# Mutating a minibinder against an Alistipes protein

The target is the large polyvalent protein associated domain-containing protein from Alistipes, or possibly one domain of it.

Target sequence: MSYSVSPELYRETAVRLADALDGGGYFSGSVRFAFGGMECRLTASVIVCRRRESLPEGDVDAVADLVPVWWEFHTADGEGEVANDFSFSEMKAYL

Starting binder: QKNNRRKITEEEFKELLELLKEIAKEKGLIIDIDDNEFAELWSVFKNMSYDTFKETVEEYRKQQ

Co-folded model of the target and the binder:
Amino acid sequence: MSYSVSPELYRETAVRLADALDGGGYFSGSVRFAFGGMECRLTASVIVCRRRESLPEGDVDAVADLVPVWWEFHTADGEGEVANDFSFSEMKAYL
Amino acid sequence: QKNNRRKITEEEFKELLELLKEIAKEKGLIIDIDDNEFAELWSVFKNMSYDTFKETVEEYRKQQ
């Protein structure tokens, strides 16, 4: 039986990954957190795509897309690792 | 049939990365990887297959 990733978990994962980005063109690393009794970890190598946005204060390069070269999403409960249906494409909708 | 196993060369990596930058530009996006970031990215990729990155670039081209 696999763990079904909720919209709320996708949103939490997206927020944590976005917070881990540091303005560069590349990220490789992990984000780890607890969610509803699950221990979650996203490990990924991504290329960061940005869009130039014009603001009254000037132009900024905001994160607009991530190109996942490689990723894994792991979930574990008190009894051990649990398979899940995480989709990086679905998570990107919450960025 | 065995293409998925050969390792990418640095020259091939540069070419695919430049192609990815061009695809992003067609979508109105910027990929800005400086020399230090390139070196770090290459250190990860040199142990990966050519086909993995080529498929990544081709899949990104197909996205809306």

All structures and outcomes here are computed predictions, untested by experiment.

## Around target I47 and the neighbouring strand

The first step makes L20N, I31D and F53Y. All three original binder residues rest on target I47, with L20 also reaching target V67 and I31 target C49. The variant badly underperforms the starting design in silico and finds no reliable placement. Polar groups probably suit this hydrophobic patch poorly. The start remains the current lead.

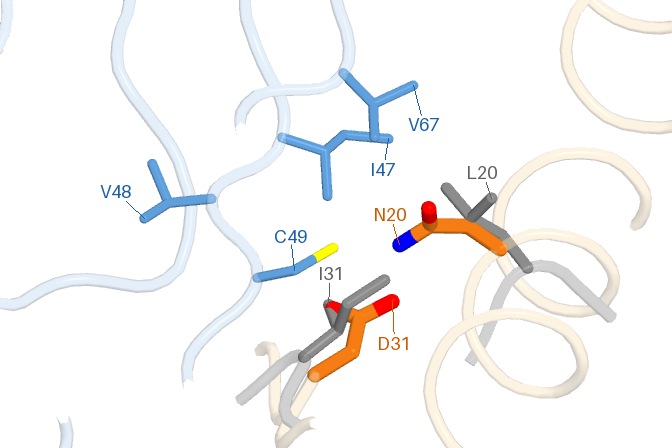
L20N and I31D near target I47, C49 and V67, with old side chains gray, new ones orange and target residues blue. In every panel, a dashed line is a polar contact in that particular model; the text follows the consensus of the predictions, so the two can differ.

Next come L17I, L20D and L41I. Binder L17 grazes target I47, L20 covers target I47 and V67, and L41 lies against target Y26 and I47. This design underperforms by a wide margin, again without a dependable placement. Burying a charge at position 20 is a plausible cause, though it is not tested alone.

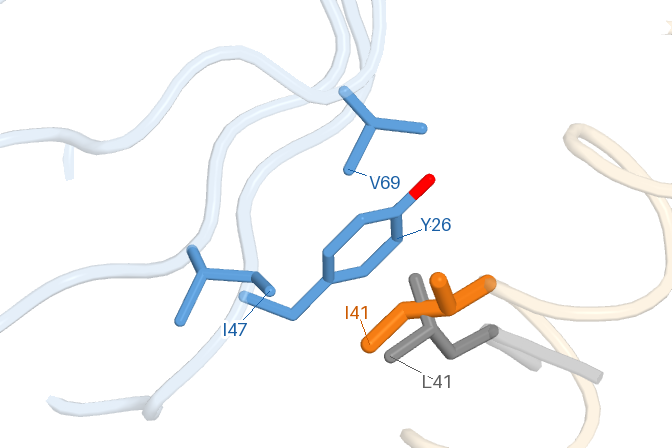
L41I beside target Y26, I47 and V69.

Step three combines I30Y, I33H and Q63G. Binder I30 pairs its backbone with that of target R50, I33 touches target G25, and Q63 hydrogen-bonds to target K92. The current lead far outperforms the result. Y30 keeps the pairing and adds a hydrogen bond to target D61, but H33 and G63 disengage and binder L41 leaves target I47. Those losses appear to outweigh the gains.

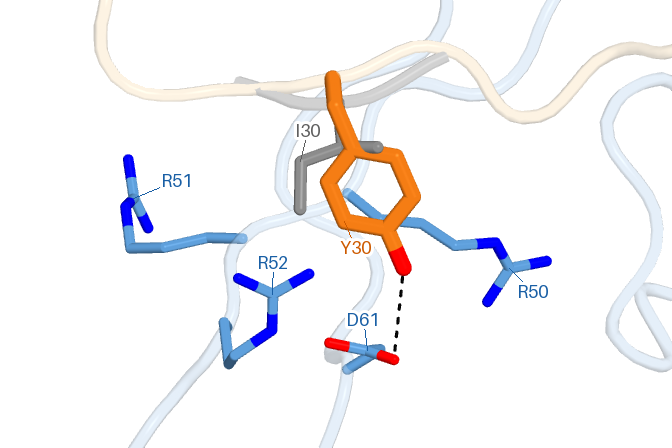
I30Y beside target R50, R51, R52 and D61.

## Target D65, V67 and the surrounding surface

E12D changes a binder residue with no steady target contact, while Y60F alters a ring that sits on target C49, D65 and V67 and hydrogen-bonds to that aspartate. The pair roughly matches the current lead in silico and is not kept. F60 retains target C49 and V67, suggesting that the hydroxyl is dispensable.

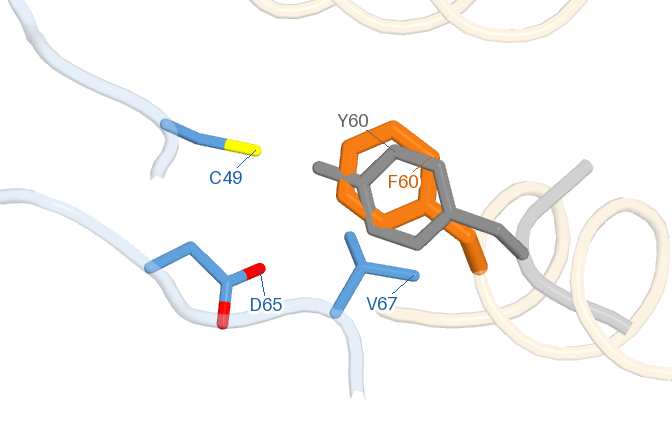
Y60F beside target C49, D65 and V67.

Y60L replaces the same ring, alongside L17F at the edge of target I47 and F45Y over target V69. This variant underperforms. F17 and Y45 make much the same contacts as before, whereas L60 only brushes target D65 and binder L20 slips off target I47. Leucine may be too small to stand in for the ring.

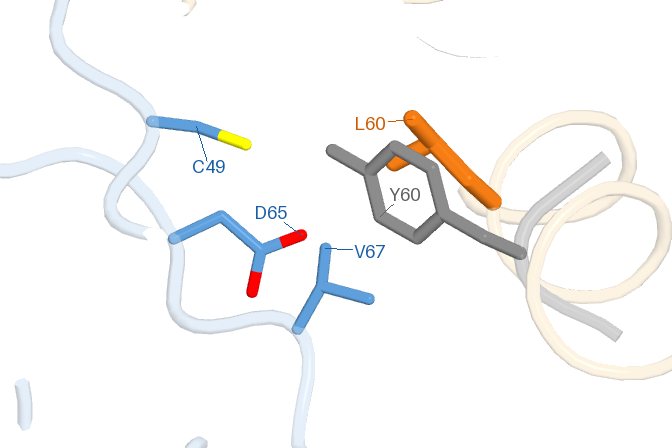
Y60L with target C49, D65 and V67.

Step six brings L20I, E37D and Y60N. Binder L20 and Y60 share target V67, while E37 touches target G24 and hydrogen-bonds to the backbone of target G25. In silico, the combination underperforms severely. I20 hardly reaches target I47, N60 holds only target V67, and D37 lies against target Y26, probably too short for the backbone bond.

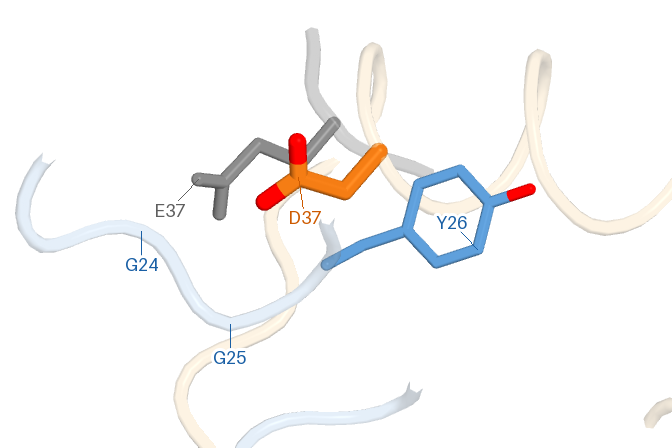
E37D beside target G24, G25 and Y26.

## From target Y26 to C49

L29M, L41Q and Q63Y follow. Binder L29 nestles among target C49, R50, R51 and A64, L41 bridges target Y26 and I47, and Q63 bonds to target K92. The current lead outperforms this design. M29 stays well packed, but Q41 loses target I47 and Y63 merely skims target S89. Either loss could account for the decline.

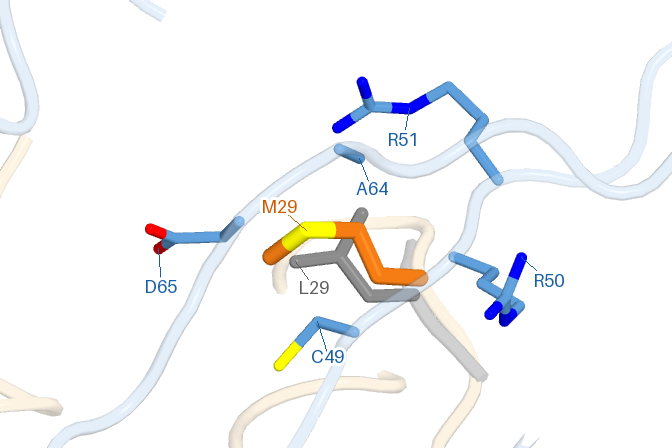
L29M among target C49, R50, R51, A64 and D65.

Step eight makes L41Y over target Y26 and I47, F45L over target V69, and Y60H over target C49, D65 and V67. It performs on a par with the current lead and is set aside. Y41 keeps both partners and hydrogen-bonds to target S45, while L45 leaves target V69 and H60 retains only target V67. Gains and losses may cancel.

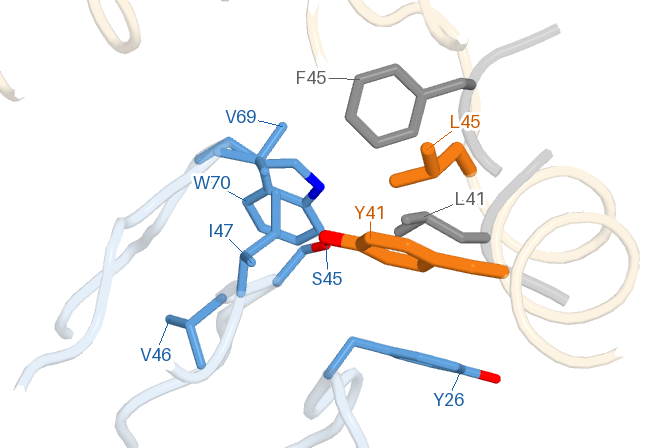
L41Y and F45L near target Y26, S45, I47, V69 and W70.

I31Y and E37D replace the binder isoleucine on target I47 and C49 and the glutamate bonded to target G25. The variant underperforms heavily in silico. Y31 loses target C49, D37 again lacks the backbone bond, and binder L20 and L41 both come off target I47. The bulky tyrosine may be wedging its neighbours away.

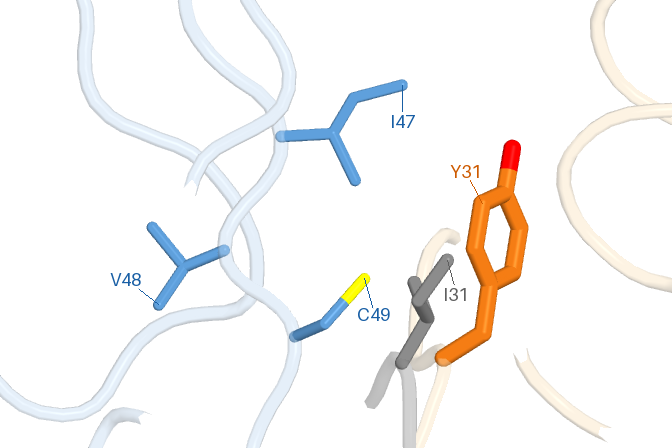
I31Y beside target I47, V48 and C49.

L17E, L20Y and I31V all sit around target I47, which binder L17 touches lightly and L20 and I31 closely. The current lead greatly outperforms this variant, whose placement is too uncertain to read contacts from. A new charge and mismatched side-chain sizes probably upset the hydrophobic cluster.

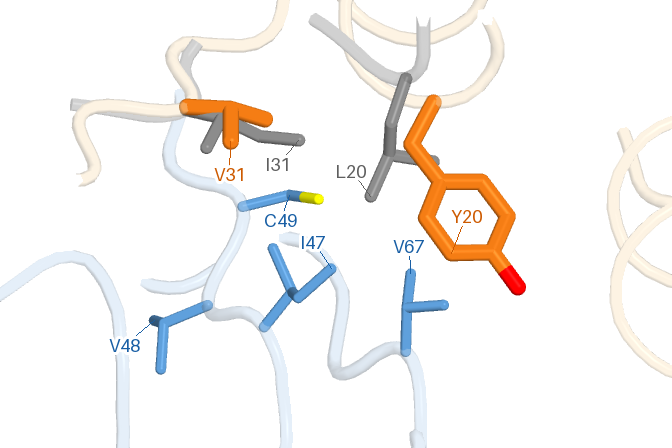
I31V and L20Y near target I47, C49 and V67.

## The surface around target V69

Step eleven pairs F45L with M48R, at two binder positions that lean on target V69. The design outperforms the start in silico and becomes the current lead. L45 keeps target V69 and R48 lies against target W70. Binder E37 also settles onto target G25 and Y26, and Q63 gains a hydrogen bond to target D65. Arginine often sits well against tryptophan, but either mutation could be responsible.

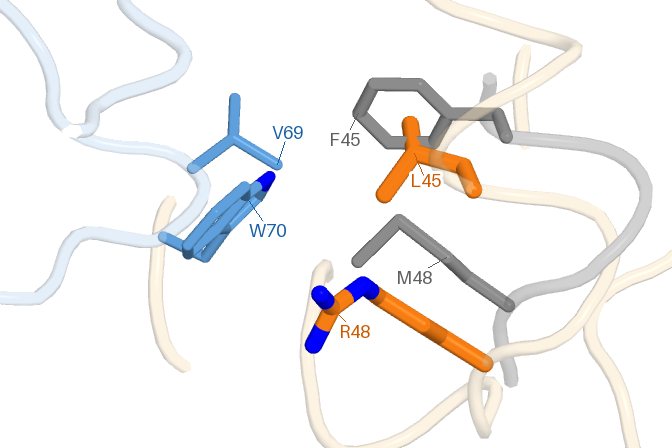
F45L and M48R beside target V69 and W70.

On that background come E37D, L41Y and R48Y. Binder E37 contacts target G24 through Y26, L41 spans target Y26, I47 and V69, and R48 meets target W70. The result underperforms the current lead. Y41 and Y48 hydrogen-bond to target S45 and W70 respectively, but D37 nearly loses contact and binder L45 leaves target V69. The new bonds apparently fail to compensate.

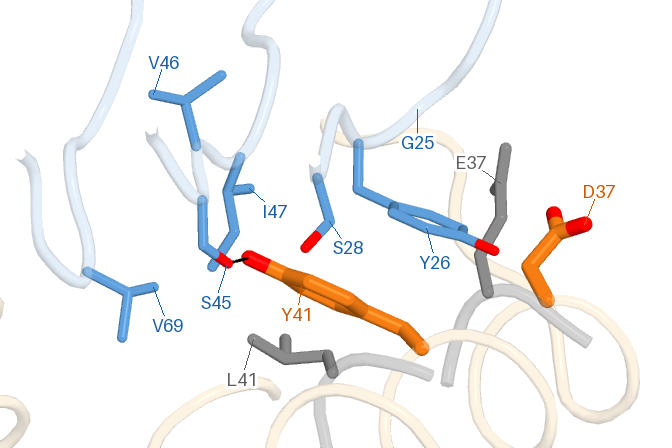
L41Y and E37D near target G25, Y26, S45, I47 and V69.

Step thirteen makes I30T, T56I and Y60F. Binder I30 pairs with the backbone of target R50, T56 skims target V67, P68 and V69, and Y60 covers target C49, D65 and V67. In silico this outperforms the current lead, and all three mutations carry forward. T30 preserves the pairing, I56 sits firmly on target V69, and F60 holds target C49 and V67. Since Y60F made little difference alongside E12D, the added hydrophobic contact at 56 is an attractive explanation, though T30 may contribute.

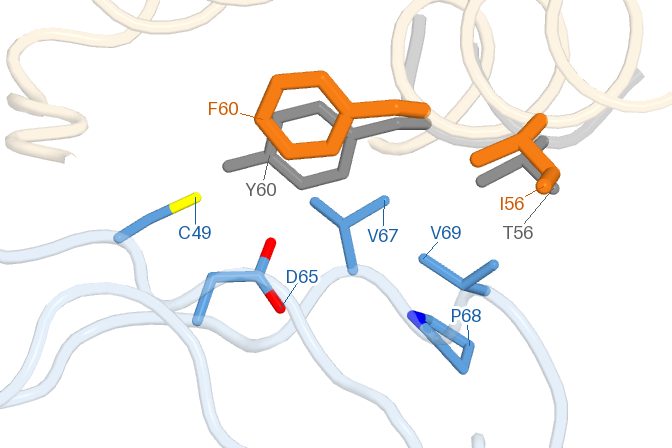
Y60F and T56I near target C49, D65, V67, P68 and V69.

T30I then restores isoleucine opposite target R50, while L41W enlarges the binder residue on target Y26 and I47. The variant underperforms sharply. The backbone pairing survives and W41 adds target V69 and a bond to target S45, but binder L20 loses target I47 and E37 fits less closely against target G25. Tryptophan may gain its contacts by displacing its neighbours.

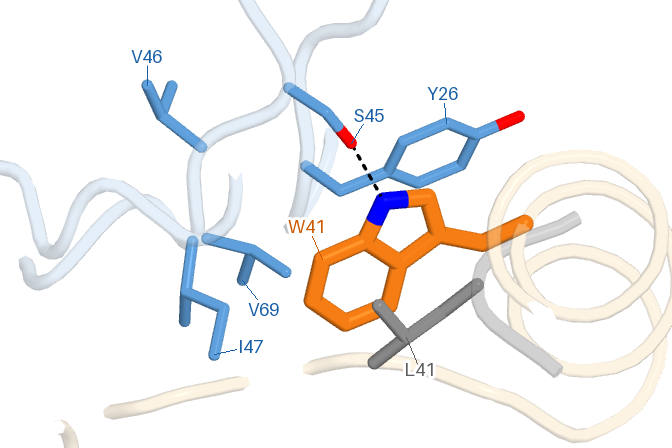
L41W among target Y26, S45, I47 and V69.

## The rim near target R51 and K92

L29M changes the binder leucine on target C49 and R51, together with D35P and D51G at positions with no lasting target contact. The design comes out level with the current lead and is not adopted. M29 touches target C49, A64 and D65, and binder K27 and G28 form backbone hydrogen bonds to target R51. The contacts do not explain why these additions bring no benefit.

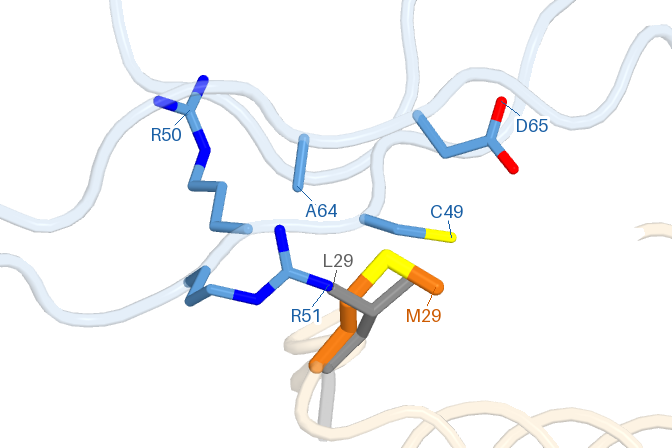
L29M with target C49, R50, R51, A64 and D65.

K2I alters a binder residue that does not engage the target, and Q63S shortens the one bonded to target K92. In silico performance is essentially unchanged, so the current lead stands. S63 only grazes target D65, suggesting that the lysine bond matters little.

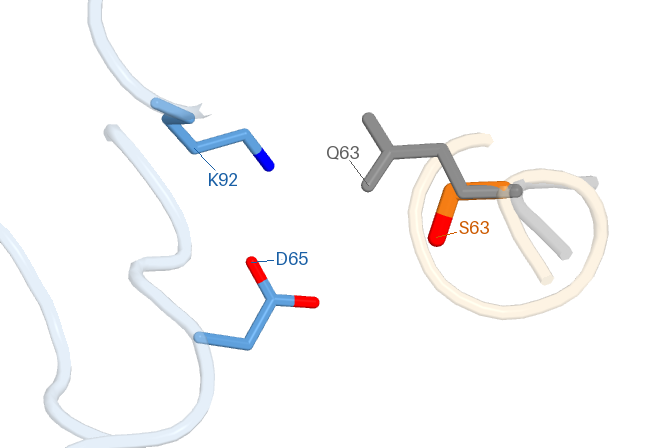
Q63S near target D65 and K92.

## The interface as a whole

The best design overall comes from step thirteen. It carries I30T, F45L, M48R, T56I and Y60F, outperforms the start in silico and has a confidently predicted interface.

Final binder: QKNNRRKITEEEFKELLELLKEIAKEKGLTIDIDDNEFAELWSVLKNRSYDTFKEIVEEFRKQQ

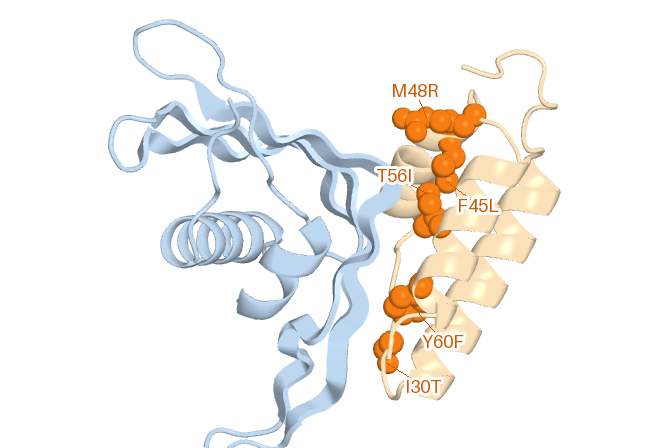
The final complex, with the target pale blue, the binder pale orange and side chains that differ from the start as orange spheres.

The predictions favor a closely fitted hydrophobic cover over target I47, C49, V67 and V69. On the binder, that means medium aliphatic side chains at 20, 31 and 41, leucine or methionine at 29, and phenylalanine or tyrosine at 60. Binder L45 with R48, and I56 with T30 and F60, are favored as groups. Two polar anchors accompany this cover: binder E37 reaching the backbone of target G25, and the backbone of binder position 30 pairing with target R50.

Although the mutations always come in combinations, the predictions argue against polar or bulky residues at binder 20 and 31, aspartate at 37, glutamine or tryptophan at 41, and leucine or asparagine at 60. Extra hydrogen bonds are not expected to make up for disturbed packing around target I47.